How do you grip a helix that mixes greasy side chains with lysine, arginine and glutamate? A binder has to cover the nonpolar patches while leaving each nearby charge either a partner or access to water. That is the problem posed by this site on a putative Se/S carrier protein-like domain-containing protein from Bacillota.

The target: MDKYCVMTFKSVSYSIKFEKRMKENGMDVKLIPVPRSISASCGMCGRFECSQRDEIERICGENKIQYEGIYEFMK

The starting binder, a nanobody: EVQLQASGGGFVQPGGSLRLSCAASGALSSDGILGWFRQAPGKEREFVSAIRWDDGDIHYYADSVKGRFTISRDNSKNTVYLQMNSLRAEDTATYYCAWGDFESPSSPFGYWGQGTQVTVSS

In silico complex, binder last:
């Protein structure tokens, strides 16, 4: 079964910074509305292939992008 | 230094339209974002719309306003507009504009304008 990952953020500006910085680093990400099964501070979250998770977390650390959590979902 | 002034609020009937403006009194960076937020009495401030301009104009909307609100920037890049169409009673709130940049790690929106009141009632 295929999986995707969702990263949640403290604010909308972190979600937008995430999109910008990931595209600059060649990561394939998309902003989506937070799924109903997740409680999050911000209504927009980042969706990406879970295989990219480690690299995405590294880029977040390098760019001071604070996130609240990462969740796995089935496609 | 950037100072923001929001204007254009008022009273309007349901189904009506208003245009909010956010004027900046300084040069905005080429790598920034300006957002609109709103707060109704007894509720937390919520995101409405944002525009960033690092590679053309890129627009964001909360689900509750998609298709009804349009964010834009004038050619001078000093004024951002929020065109609000098909207004509903639940759009009643104080609307705030805020500027941010992508280099701040702790508070991306660092500058906030004064609020402008939007009231939608019969």
């Amino acid at each position: 079964m295929d999986k995707y990952c969702v990263m949640t953020f403290k604010s909308v500006s972190y979600s937008i910074k995430f999109e910008k910085r990931m595209k600059e680093n060649g990561m394939d990400v998309k902003l989506i509305p937070v799924p109903r099964s997740i409680s999050a501070s911000c209504g927009m979250c980042g969706r990406f292939e879970c295989s990219q998770r480690d690299e995405i977390e590294r880029i977040c650390g390098e760019n001071k992008i604070q996130y609240e959590g990462i969740y796995e979902f089935m496609k | 230094e950037v100072q923001l002034q929001a204007s254009g609020g008022g009273f309007v009937q349901p189904g009506g339209s208003l245009r909010l403006s956010c004027a900046a009194s300084g040069a905005l960076s080429s790598d920034g974002i300006l957002g609109w937020f709103r707060q109704a009495p007894g509720k937390e401030r919520e995101f409405v719309s944002a525009i960033r301009w690092d590679d053309g104009d890129i627009h964001y909307y909360a689900d509750s306003v998609k298709g009804r609100f349009t964010i834009s920037r004038d050619n001078s890049k000093n004024t951002v507009y929020l065109q609000m169409n098909s207004l509903r009673a639940e759009d009643t709130a104080t609307y705030y504009c805020a500027w941010g940049d992508f280099e701040s790690p702790s508070s991306p929106f660092g500058y906030w304008g004064q609020g402008t009141q939007v009231t939608v009632s019969s």

Residues are numbered sequentially along each chain, without an antibody numbering scheme. All structures and binding outcomes here are computer predictions, not measurements.

At the start, the binder's framework residues Phe37, Phe47 and Tyr60 cover a patch that includes target Val12, Ile16, Leu31 and Met44. Asp31 in its CDR1 loop and Asp54 in CDR2 form salt bridges with target Lys20, while CDR3 lies along the helix. Each candidate is built on, and compared with, the best design so far: the baseline.

With tyrosine in place of Arg52 and aspartate in place of Ser106, binding is predicted to fall sharply. Arg52 in CDR2 rests against target Lys20 despite their shared charge, and the backbone of Ser106 in CDR3 hydrogen-bonds to target Tyr14. Removing a like charge sounds helpful, but the candidate has no reliable bound structure, so neither mutation can be singled out.

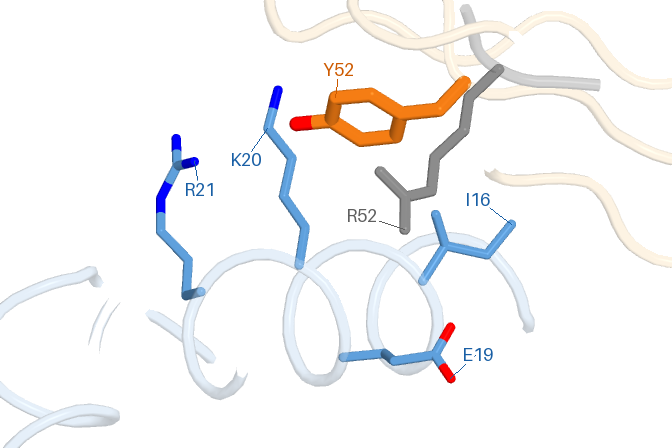
Tyrosine in place of Arg52 near target Ile16, Glu19, Lys20 and Arg21, with the old side chain gray, the new one orange and the target blue. Only one of the repeated predictions is pictured each time, with dashes for its possible hydrogen bonds; a bond that most other predictions lack is treated as absent in the text.

The candidate with only threonine in place of Ser106 is expected to bind about as well as the baseline. The backbone bond to target Tyr14 goes, and nothing steady replaces it, which suggests that this bond contributes little. The baseline keeps its serine.

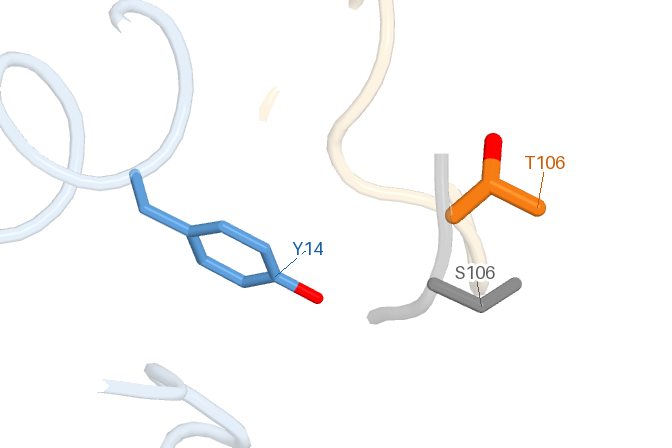
Threonine in place of Ser106, beside target Tyr14.

Leucine in place of Arg52, isoleucine in place of Ser104 and tryptophan in place of Phe109 strongly destabilize the modelled complex. In CDR3, Ser104 has no lasting contact and Phe109 leans on target Ser13. The mutations make the surface greasier and CDR3 bulkier, perhaps a poor match for polar neighbors, but no clear binding geometry emerges.

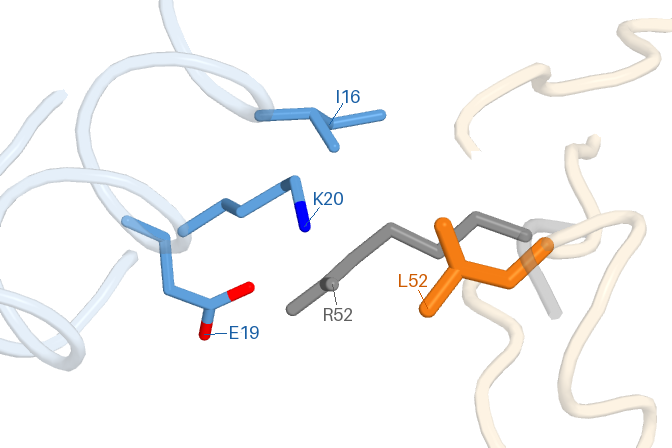
Leucine in place of Arg52, overlaid on the baseline pose with target Ile16, Glu19 and Lys20.

Set against the baseline, a candidate with leucine in place of Arg52 and aspartate in place of Pro105 is predicted to bind more weakly. Pro105 only grazes target Tyr14, though its ring may help shape CDR3. Leucine, meanwhile, lacks arginine's reach and polar tip. The position of this binder is too uncertain to say which matters.

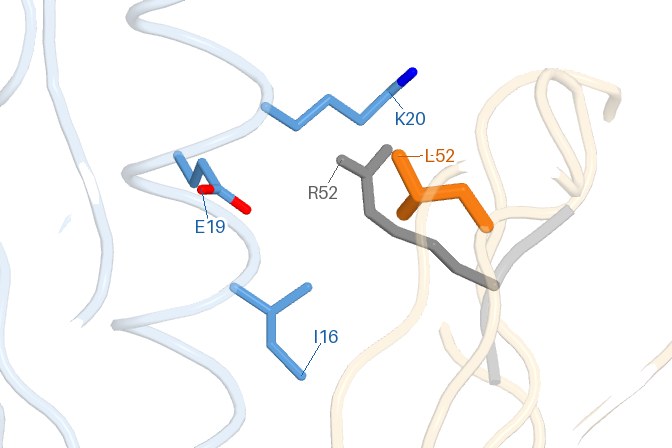
Leucine in place of Arg52, near target Ile16, Glu19 and Lys20.

With methionine in place of Phe102, glycine in place of Pro105 and arginine in place of Ser106, the binder shows a large loss in predicted affinity. Phe102 in CDR3 lies across target Ile16, Lys17 and Lys20. A looser loop and another positive charge near a basic helix could both hurt, although there is no dependable structure to check.

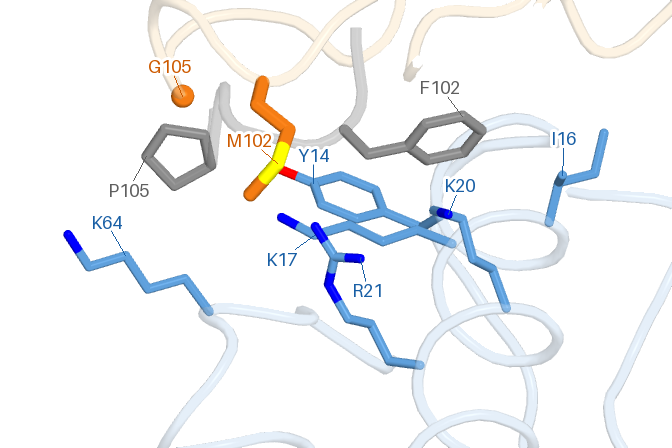
Methionine in place of Phe102 and glycine in place of Pro105, overlaid on the baseline pose with target Tyr14, Ile16, Lys17, Lys20, Arg21 and Lys64.

Put serine in place of Asp54, and computed binding drops steeply. Serine is shorter and neutral, so it cannot keep the salt bridge to target Lys20, and the binder no longer settles into a convincing position. Because this mutation comes alone, it is good evidence that the aspartate matters, probably through that charge pairing.

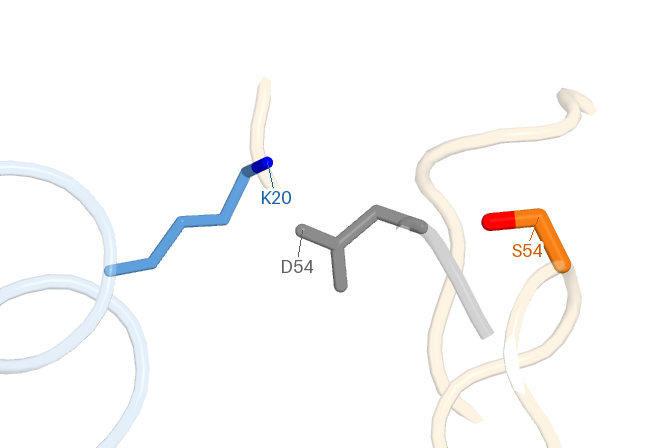
Serine in place of Asp54, overlaid on the baseline pose with target Lys20.

The candidate with glycine in place of Ser107 and glutamate in place of Pro108 is a better predicted binder than the baseline. The old CDR3 residues merely brush target Tyr14 and Ser13, respectively. Now the Gly107 backbone hydrogen-bonds to target Ser13 and Glu108 to target Ser11, although the binder's Phe37 loses touch with target Val12. A more flexible loop may reach these hydroxyl-bearing residues more easily. Both mutations enter the baseline.

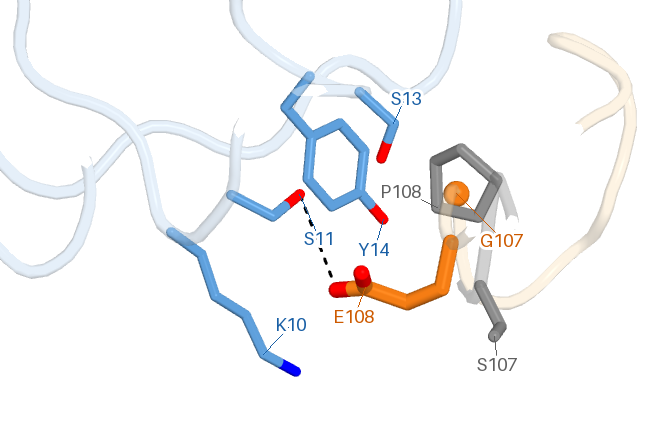
Glycine in place of Ser107 and glutamate in place of Pro108, with target Lys10, Ser11, Ser13 and Tyr14.

Threonine in place of Asp54, leucine in place of Ile58 and tyrosine in place of Phe102 greatly weaken the predicted complex. Ile58 in CDR2 hardly reaches target Glu19, and tyrosine adds a hydroxyl to a ring that sits against the helix. No trustworthy structure results. Losing the acid that pairs with target Lys20 could be enough, given the serine result.

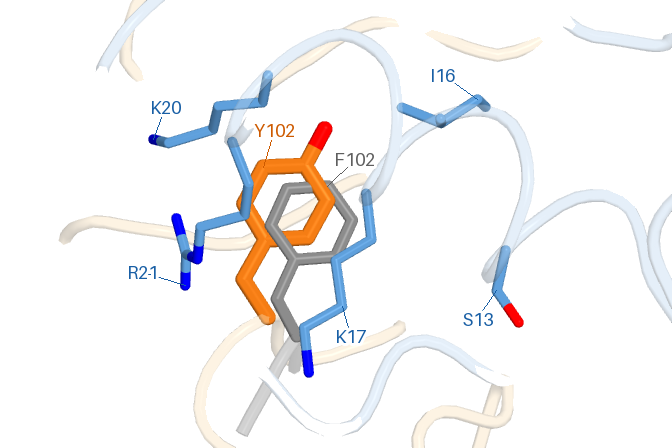
Tyrosine in place of Phe102, overlaid on the baseline pose with target Ser13, Ile16, Lys17, Lys20 and Arg21.

A candidate with glutamate in place of both Asp31 and Asp54, plus glutamine in place of Glu103, is expected to bind far more weakly than the baseline. These positions supply salt bridges to target Lys20 and Arg21. The glutamates keep their charge but extend its reach, while glutamine removes the charge in CDR3. Spacing may matter, but the mutations are confounded and the bound arrangement is unresolved.

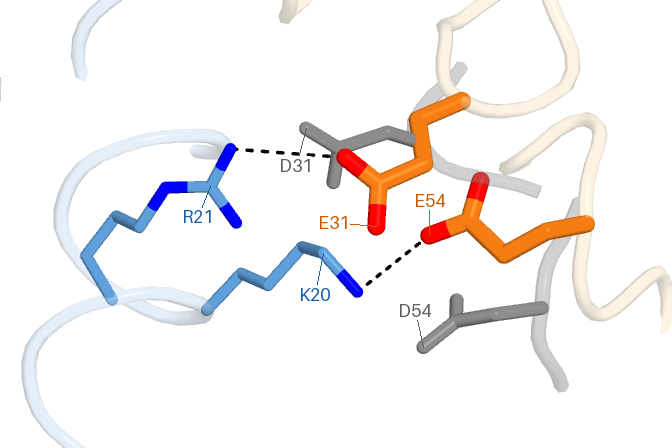
Glutamate in place of Asp31 and of Asp54, near target Lys20 and Arg21.

With leucine in place of Phe102, the binder gains predicted affinity. Leucine still nestles against target Ile16 and Lys17, but gives up the contact with Lys20 and the backbone bond to Lys17. Around it, Glu103 gains a salt bridge to target Lys17, the Pro105 backbone bonds to target Tyr14, and Ile33 reaches target Ser13 as Gly107 and Phe109 let go of it. The smaller side chain seems to let the loop reseat itself. Leu102 joins the baseline.

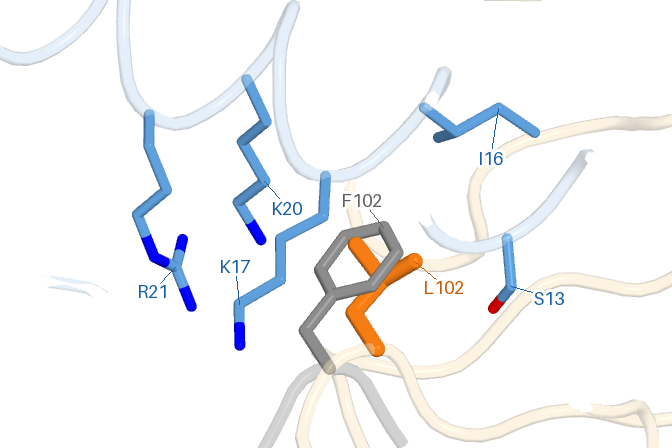
Leucine in place of Phe102, among target Ser13, Ile16, Lys17, Lys20 and Arg21.

If the binder takes alanine in place of Arg52 and methionine in place of Ser104, modelled binding goes far down. Arg52 by now lies against target Ile16 as well as Lys20, a span alanine cannot cover, while Ser104 only skims target Tyr14. Lost packing is a plausible cause, though the binder cannot be placed with confidence.

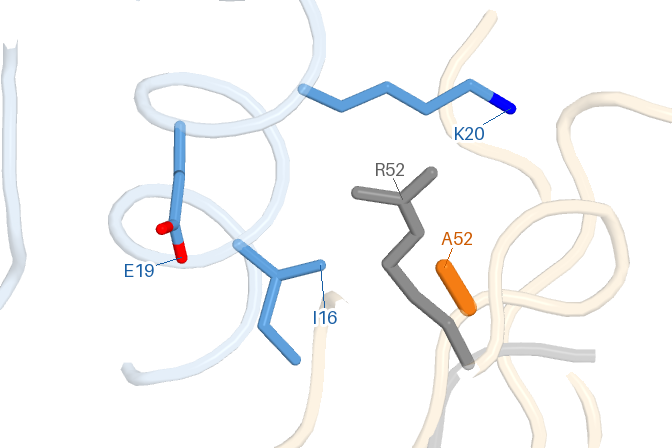
Alanine in place of Arg52, near target Ile16, Glu19 and Lys20.

The candidate with asparagine in place of Asp55, proline in place of Asp57 and aspartate in place of Pro105 is a much worse predicted binder. Asp105 keeps the backbone bond to target Tyr14 and adds a salt bridge to target Lys64. Leu102 and Gly107 regain earlier contacts, while Ile33 loses target Ser13 and Glu103 loses target Lys17. The CDR2 positions make no steady contact before or after. This trade hardly explains so large a drop; altered loop shape or reduced negative charge might.

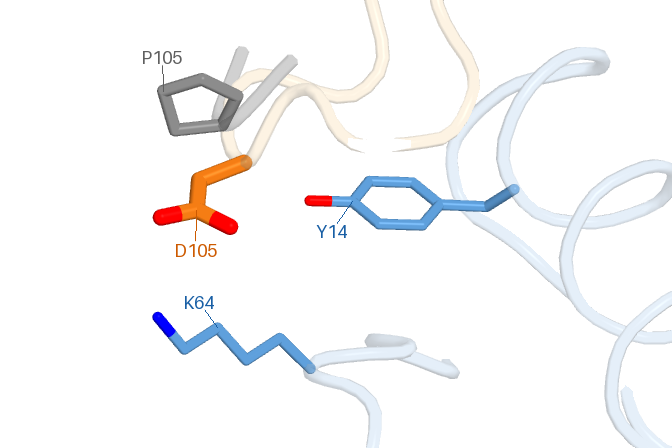
Aspartate in place of Pro105, with target Tyr14 and Lys64.

Serine in place of Ile33, lysine in place of Ser106 and proline in place of Gly107 markedly destabilize the computed complex. In CDR1, serine gives up most of isoleucine's packing on target Ser13 and Ile16. Lys106 stays peripheral. Pro107 presses against target Ser13, Tyr14 and Lys17 but loses glycine's backbone bond, which in this baseline goes to target Ser11. Ser104 gains a backbone bond to target Lys17, yet Leu102 and Glu103 lose that residue and Pro105 loses target Tyr14. The rigid proline may be displacing the loop.

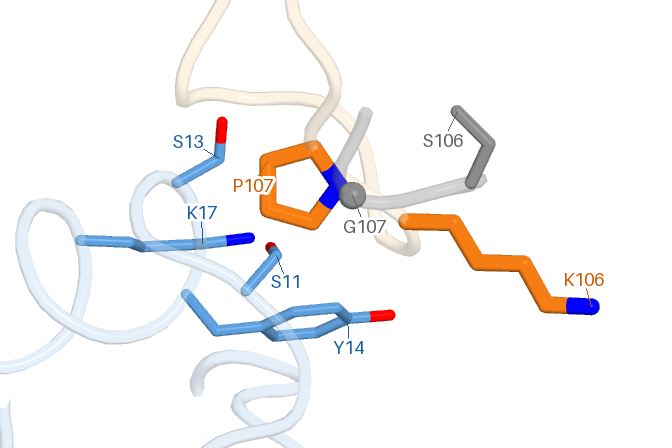
Proline in place of Gly107 and lysine in place of Ser106, with target Ser11, Ser13, Tyr14 and Lys17.

Compared with the baseline, a candidate with glutamate in place of Asp31, glutamine in place of Arg52 and histidine in place of Gly107 is predicted to bind much more weakly. It alters both a salt bridge and packing at target Lys20, and adds a ring where the backbone approaches target Ser11. Crowding is possible, but without a credible bound structure the cause stays open.

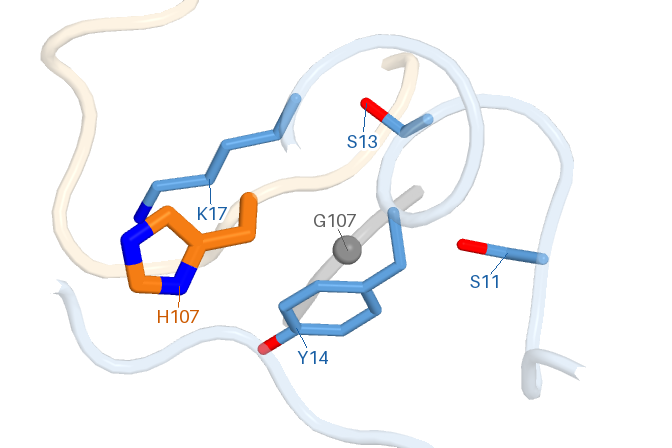
Histidine in place of Gly107, overlaid on the baseline pose with target Ser11, Ser13, Tyr14 and Lys17.

With leucine in place of Arg52 and aspartate in place of both Glu103 and Pro105, the binder loses a great deal of predicted affinity. Leu52 scarcely reaches target Ile16 and Lys20, and Asp31 loses its bridge to that lysine. The shorter Asp103 holds target Arg21 but not Lys17. Asp105 again pairs with target Lys64, which apparently cannot offset a looser grip on the helix.

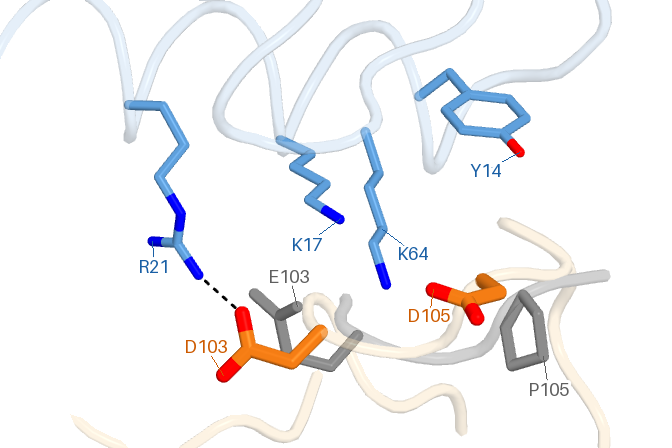
Aspartate in place of Pro105 and of Glu103, with target Tyr14, Lys17, Arg21 and Lys64.

Give the binder alanine in place of Ile33, aspartate in place of Gly100 and serine in place of Glu103, and predicted binding goes up. Ala33 keeps its contact with target Ile16 but leaves target Ser13, which now hydrogen-bonds to Asp100 at a previously idle CDR3 position. Ser103 surrenders the salt bridges to target Lys17 and Arg21. Elsewhere, Arg52 pairs with target Glu19 and the Ser30 backbone bonds to target Lys20, though Asp31 comes near the like charge of target Glu24. Smaller side chains may allow a closer fit, but the credit is shared. All three mutations are kept.

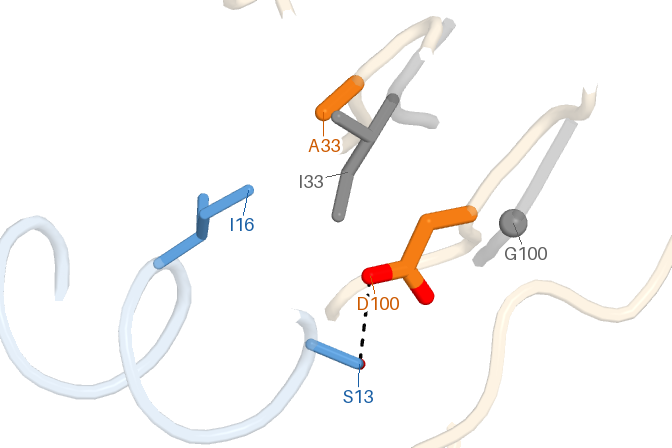
Alanine in place of Ile33 and aspartate in place of Gly100, with target Ser13 and Ile16.

That candidate is the best overall, carrying Ala33, Asp100, Leu102, Ser103, Gly107 and Glu108. It is predicted to bind far better than the starting nanobody, with a confidently modelled interface.

Its sequence: EVQLQASGGGFVQPGGSLRLSCAASGALSSDGALGWFRQAPGKEREFVSAIRWDDGDIHYYADSVKGRFTISRDNSKNTVYLQMNSLRAEDTATYYCAWDDLSSPSGEFGYWGQGTQVTVSS

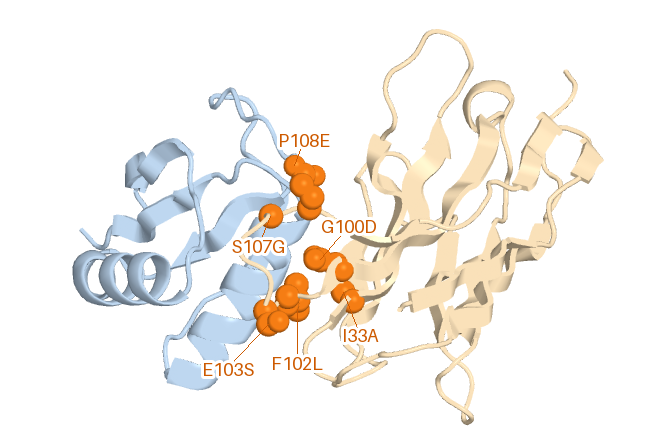
The whole final complex, with the target pale blue, the binder pale orange and side chains that differ from the start shown as orange spheres.

So what does this target want? The predictions favor acids around target Lys20 and Arg21, supplied by the binder's Asp31 and especially Asp54. They favor modest nonpolar side chains over target Ile16, with leucine beating phenylalanine at binder position 102 and alanine sufficing at 33. The framework's Phe47 and Tyr60, never mutated, cover target Val12, Leu31 and Met44. Near target Ser11 and Ser13, the preferred design offers hydrogen bonds from Asp100 and the Gly107 backbone. Arg52 appears worth keeping for its packing and its bridge to target Glu19: every candidate that replaces it fares worse, though each has other mutations too.

The predictions argue against removing the acid at binder position 54 and, less cleanly, against bulk at 107 or positive charge at 106. Nor do they reward every salt bridge. Candidates that reach target Lys64 with Asp105 fall behind, while the best design does without Glu103.